Mutating a minibinder against a putative gamma-glutamylcyclotransferase

The target is a putative gamma-glutamylcyclotransferase from Thermomonosporaceae.

Target sequence: MDPEALFVYGSLQFPEVLFALIDRVPDHEPVAAEGWRVTTLPGRVYPGLVPARTTATGYLLTGLTPQEWQVLDAFEDPVYELVRVDLADGRHGWTYACNEGADVGPDDWSPEHFETQHLPAYVIRCEAWRRRYEASEQVS

Starting binder: QRSIFSEEAEREESIRRMRRLLKIYYFLEKRLAKMSKNPSGSAAEQIIQLEALLEFIRIELRAMLSSDSSFNFHV

Computed backbone of the complex, before any changes:
Amino acid sequence: MDPEALFVYGSLQFPEVLFALIDRVPDHEPVAAEGWRVTTLPGRVYPGLVPARTTATGYLLTGLTPQEWQVLDAFEDPVYELVRVDLADGRHGWTYACNEGADVGPDDWSPEHFETQHLPAYVIRCEAWRRRYEASEQVS
Amino acid sequence: QRSIFSEEAEREESIRRMRRLLKIYYFLEKRLAKMSKNPSGSAAEQIIQLEALLEFIRIELRAMLSSDSSFNFHV
């Protein structure tokens, strides 16, 4: 498989977050996915992705190693499931979309709002999560 | 008492975390510098928060350096 590319539309758009989670910033480029909307998730600072008659913008990450995929998959909220996505430029990839049970907010999620209000503290949370993840891997 | 191998594993984990925190410090410091060049009223609270996060990282790094004499860093 494998998954060759990951479409990211939320917190993983930010290099600081990627570095905190997987220790590097993968190759990434701006892309769009038609038929999707990036929505708020009540109680969370990060968004969800749901089907809609709109276009979601984000980035396509490429060259992720199997270990990096494992870290990102373990990091993702259980409200997501990994699904195939068709990109506006004809390429294909994977993305973490809301599963059936997700409670989604009424508003569109703003990357600019996240960046100014939440990103620095969120990066610290990601680093703390990664430290705990590494500790659990060494025990097992 | 822990074995020498256990101490070495803990030291290696500390070094990895220190490198990660240094890179995160670098990213956040650049963000602070950018905000400080173009301050606005709404940015003042975010600047204070960011300065606190940078101070948290500095405290963590100093604690890690104090507890491990194998780190021979000079300021």

All structures here are computed, and each change in binding reflects how a structure prediction model rates that variant's interface, with nothing measured.

Step 1 is I24K, in the binder's first helix, and it comes out behind the starting design in the prediction. The model cannot place the binder reliably with either residue, so contacts offer no explanation. Putting a charge where a branched hydrocarbon was may spoil a surface suited to burial, but that is only an inference.

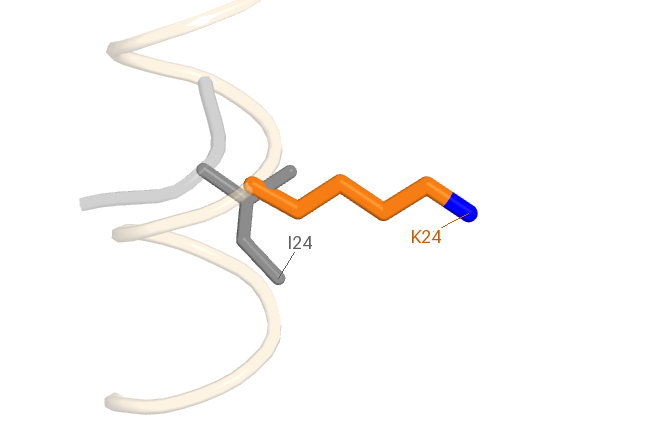
I24K with the old binder laid onto the new pose, the old side chain gray and the new one orange; target residues, blue in the close-ups, are too distant to be drawn here. Each close-up shows one of several predicted models, with close polar atoms joined by dashes; the text counts only contacts that most of the models share.

Step 2, K23L, also falls behind in the prediction. This is nearly the opposite exchange at the neighboring position, removing a charge and adding a hydrophobic side chain. The pose remains uncertain, and no dependable contact accounts for the loss.

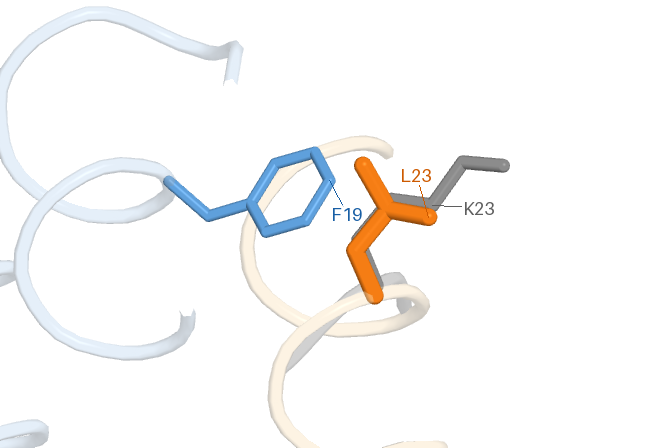
K23L, shown with the target's Phe19.

With R17G in step 3, the prediction stays about level. Glycine removes the whole side chain and generally makes a helix less stable, but with neither version docked convincingly, the tie says little about what the binder's Arg17 can contribute.

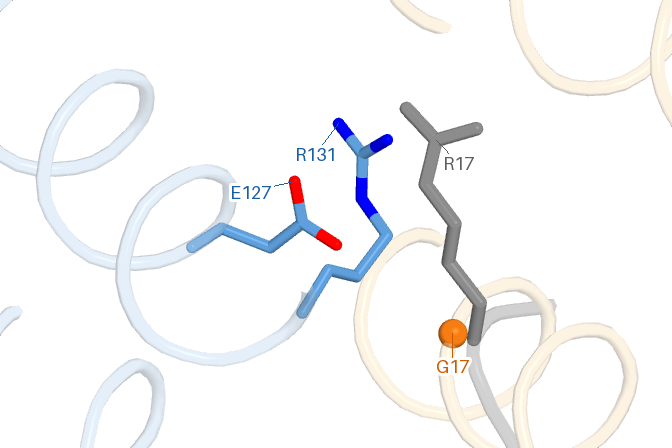
R17G, shown with the target's Glu127 and Arg131.

Step 4 tries L21N, which comes out behind in the prediction. Again there is no trustworthy placement before or after. Asparagine is more polar than leucine and a poorer helix former, and either property could matter in this stretch of the first helix. The starting sequence remains the working design.

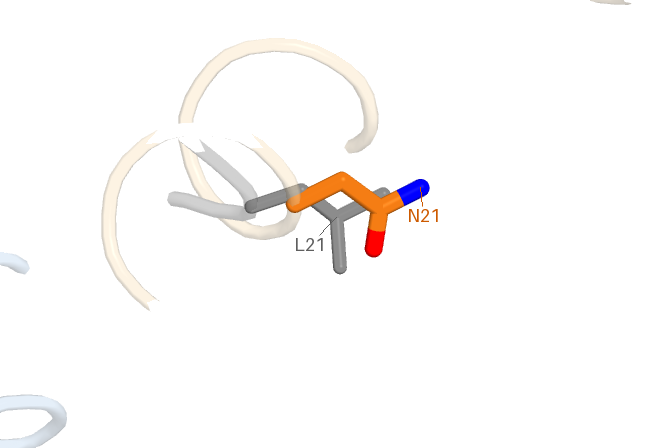
L21N with the old binder laid onto the new pose and no target residue near enough to draw.

F27L, in step 5, leaves the prediction essentially unchanged. It does give us a pose to inspect: where the binder's Phe27 had no reliable placement, Leu27 rests against the target's Glu16 and Phe19. An aliphatic side chain can evidently fit there, but the mutation is not kept.

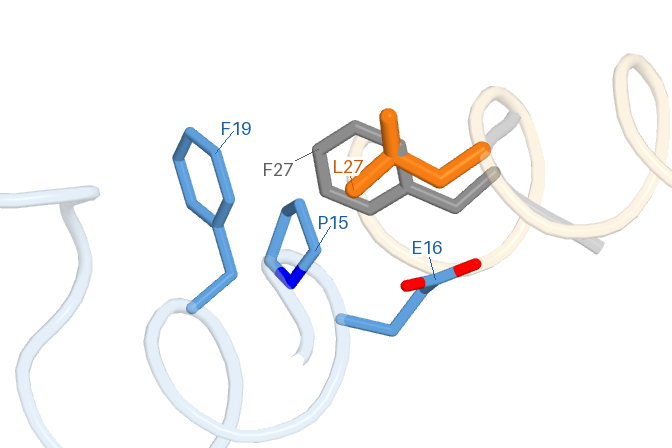
F27L, shown with the target's Pro15, Glu16 and Phe19.

Step 6 makes F27M, and this comes out ahead in the prediction. In place of the uncertain pose with phenylalanine, Met27 lies across the target's Pro15, Glu16 and Phe19. Methionine is unbranched and flexible, which probably lets it follow this helical surface and reach the proline ring that leucine misses. F27M enters the working design.

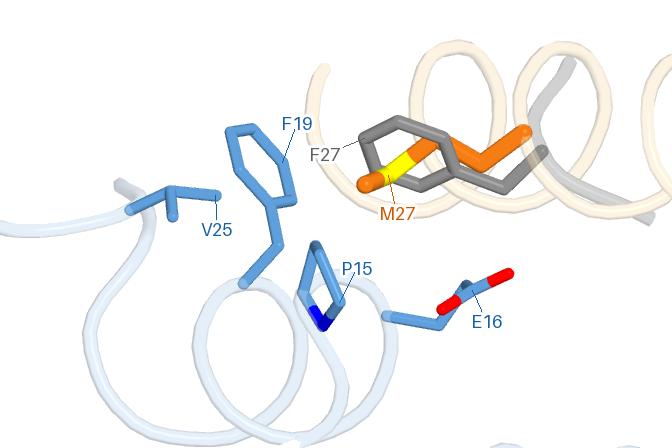
F27M, shown with the target's Pro15, Glu16, Phe19 and Val25.

Q46R, in the binder's second helix, puts step 7 far behind in the prediction. Gln46 sits against the target's Thr116, whereas with arginine the model no longer settles on a pose. A longer, charged side chain may be hard to accommodate here, though without a reliable structure we cannot point to a particular clash.

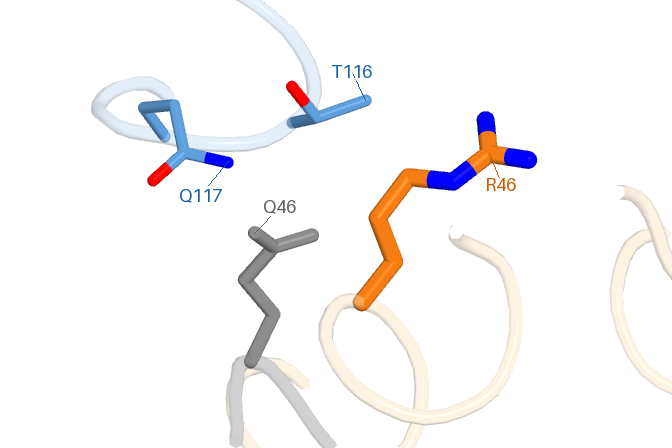
Q46R, shown with the target's Thr116 and Gln117.

Step 8 returns to the first helix with R31H and comes out well behind in the prediction. The binder's Arg31 forms salt bridges with the target's Glu16 and Glu115 and also leans against Glu115. With histidine, the docking becomes uncertain. Shorter and mostly uncharged at neutral pH, histidine presumably cannot span those carboxylates, which suggests that the arginine is an anchor.

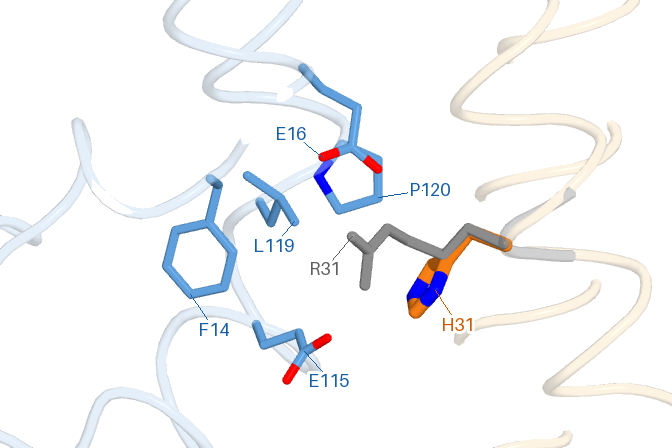
R31H with the variant laid onto the earlier design's pose, shown with the target's Phe14, Glu16, Glu115, Leu119 and Pro120.

In step 9, E13L comes out far ahead in the prediction. The binder's Glu13, in the first helix, had been holding its negative charge close to the target's Glu134. Leucine removes that repulsion and settles against Glu134 and Gln138, whose methylene groups offer some nonpolar surface. Both effects probably help, and the gain comes even though the binder's Arg16 now approaches the similarly charged Arg130 of the target. The working design now carries E13L alongside F27M.

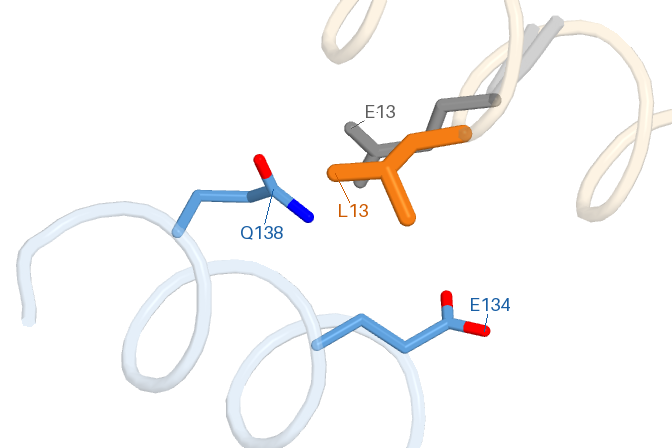
E13L, shown with the target's Glu134 and Gln138.

Step 10, Q46M, lands behind the working design in the prediction. Gln46 by now only grazes the target's Thr116 and Gln117, while methionine makes fuller contact with Glu115 and Thr116. But other contacts shift. The binder's Leu28 trades the target's Pro120 for Glu16, its Leu53 trades Ala121 for Ile124, and its Arg31 loses its close packing with Glu115. The local gain may be outweighed by this rearrangement. Both replacements for Gln46 have fared worse, so a neutral polar side chain seems to suit the spot.

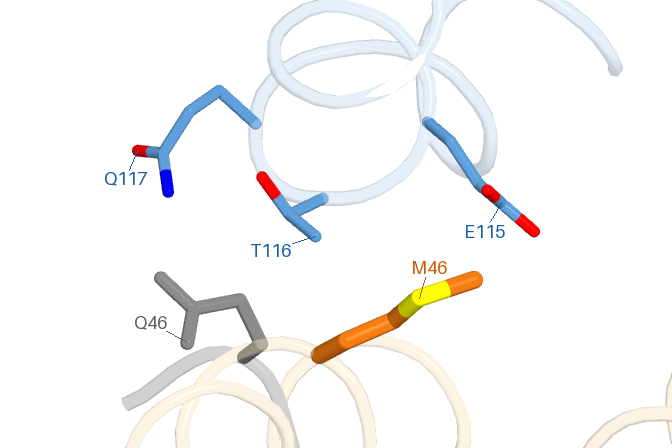
Q46M, shown with the target's Glu115, Thr116 and Gln117.

The prediction puts L13K, step 11, behind as well. One might expect a lysine to pair with the target's Glu134, but no salt bridge appears. Lys13 merely brushes Glu134 and Ala135, giving up the leucine's snug contact with Glu134 and Gln138. Since leucine beats both glutamate and lysine, this position seems to reward nonpolar contact as well as relief from repulsion.

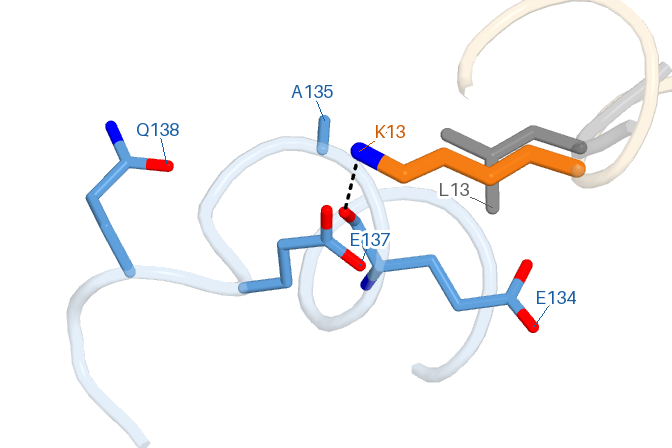
L13K, shown with the target's Glu134, Ala135, Glu137 and Gln138.

Step 12 is M27L, and it comes out behind in the prediction. Leucine keeps the methionine's contacts with the target's Glu16 and Phe19 but loses Pro15, and the binder's Arg20 no longer nestles against the target's Glu127. This agrees with steps 5 and 6 and strengthens the inference that reach and shape matter at position 27, since both side chains are hydrophobic. Methionine stays.

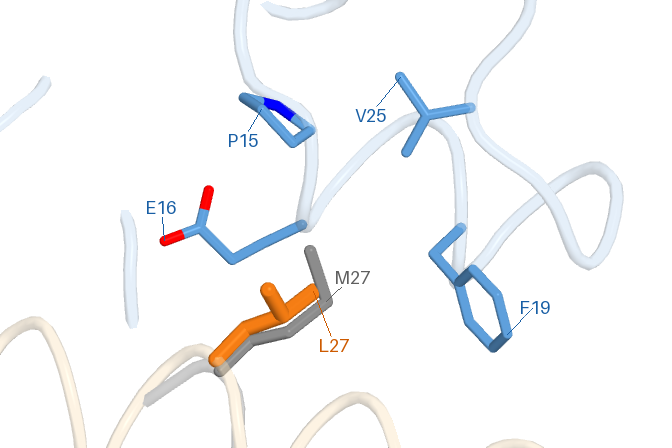
M27L, shown with the target's Pro15, Glu16, Phe19 and Val25.

For step 13, F56L makes no real difference to the prediction. The binder's Phe56, in the second helix, touches the target's Ile124, while the smaller leucine has no persistent contact with the target. That aromatic contact therefore looks dispensable, although nothing is gained by removing it and the working design keeps Phe56.

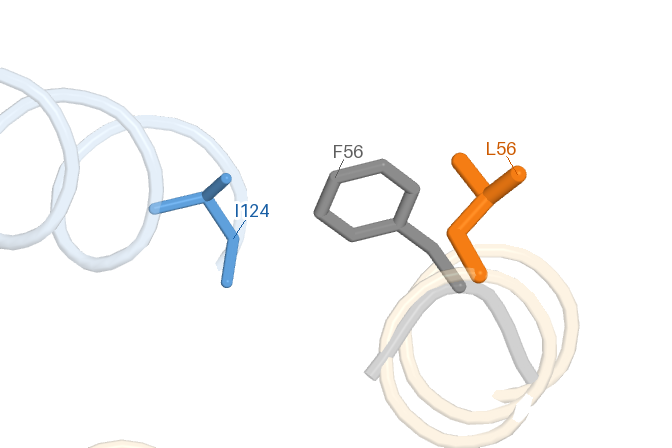
F56L, shown with the target's Ile124.

L53Y, in step 14, drops behind in the prediction. The binder's Leu53, also in the second helix, rests on the target's Pro120 and Ala121, and tyrosine has the same partners, so the contacts alone do not explain the result. Proline and alanine present a low, fairly rigid surface, and a bulky ring may hold the two helices apart.

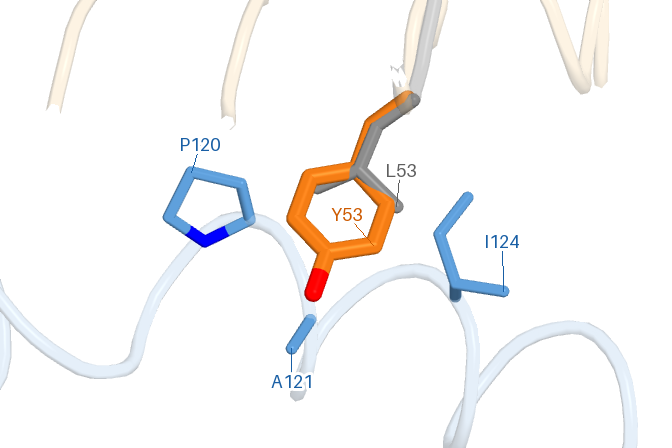
L53Y, shown with the target's Pro120, Ala121 and Ile124.

Step 15 takes the same position the other way with L53A, which comes out ahead in the prediction. Ala53 keeps the contact with the target's Pro120 and exchanges Ala121 for Ile124. A turn away, the binder's Gln49 gains a hydrogen bond to the backbone of the target's Gln117 and a contact with Pro120, while the binder's Leu28 lets go of that proline. The likely reading is that a small side chain allows the second helix to sit closer, consistent with the order of alanine, then leucine, then tyrosine. L53A joins the working design.

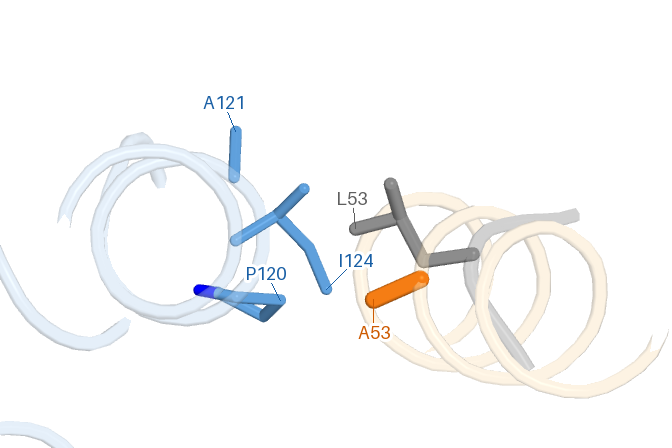
L53A, shown with the target's Pro120, Ala121 and Ile124.

Step 16, A9R, comes out about even in the prediction. The binder's Ala9, early in the first helix, only skims the target's Gln138, and arginine lies more fully against it without forming a salt bridge. Extra contact at this edge of the interface seems to be worth little, and the mutation is not carried forward.

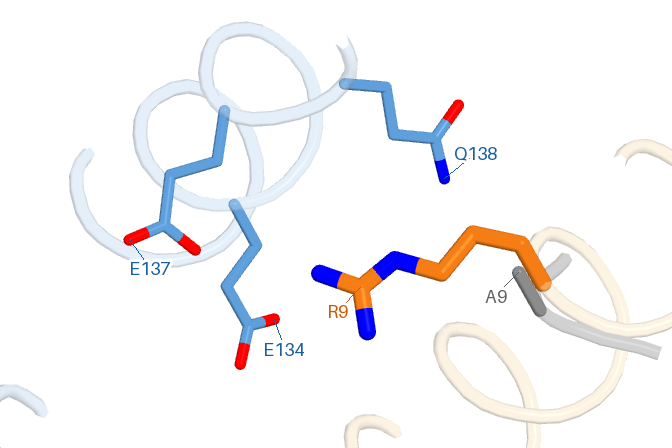
A9R, shown with the target's Glu134, Glu137 and Gln138.

The best design overall combines E13L, F27M and L53A. It comes out far ahead of the starting binder in the prediction, and its interface is modelled with confidence.

Final binder: QRSIFSEEAERELSIRRMRRLLKIYYMLEKRLAKMSKNPSGSAAEQIIQLEAALEFIRIELRAMLSSDSSFNFHV

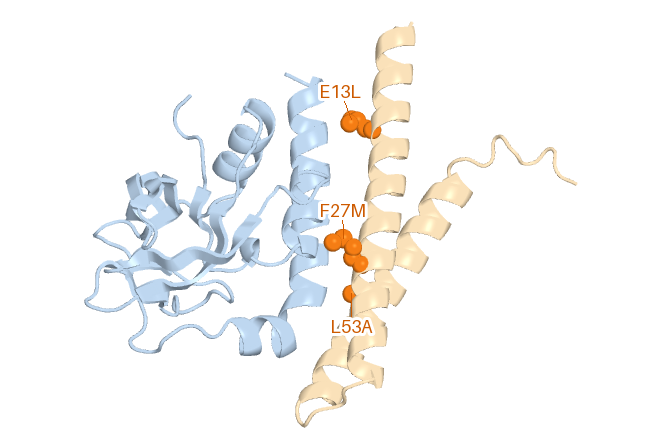
The whole final complex, with the target pale blue, the binder pale orange and the side chains that differ from the start as orange spheres.

What the predictions favor against this target is a pair of helices, with the first supplying most of the interface. The best supported choices there are an arginine at binder position 31 to bridge the target's Glu16 and Glu115, a flexible methionine at 27 to cover Pro15, Glu16 and Phe19, and a nonpolar leucine at 13 against Glu134 and Gln138.

Between these, the final model has the binder's Arg20 forming salt bridges with the target's Asp23, Glu127 and Glu134, its Arg16 with Glu134, and its Arg17 with Glu127. The target's own Arg130 and Arg131 lie close by, so more positive charge need not help. The binder's Ile24 meets the target's Ala20, Val123 and Glu127, its Leu21 meets Glu127, and its Lys23 lies against Phe19. Those contacts fit the early losses at 21, 23 and 24, but these positions and 17 were mutated only while the pose was uncertain, and Arg16 and Arg20 were never varied.

On the second helix, the predictions favor a close fit over the target's Pro120 and Ile124, with a small residue at binder position 53, flanked by Leu50 and Ile57, and Gln49 within reach of the target's Gln117 backbone. Glutamine is the best of the residues tried at 46, while positions 9 and 56 appear tolerant. The things to avoid are a charge of either sign at 13, leucine or phenylalanine in place of Met27, loss of the long basic side chain at 31, arginine or methionine at 46, and bulk at 53.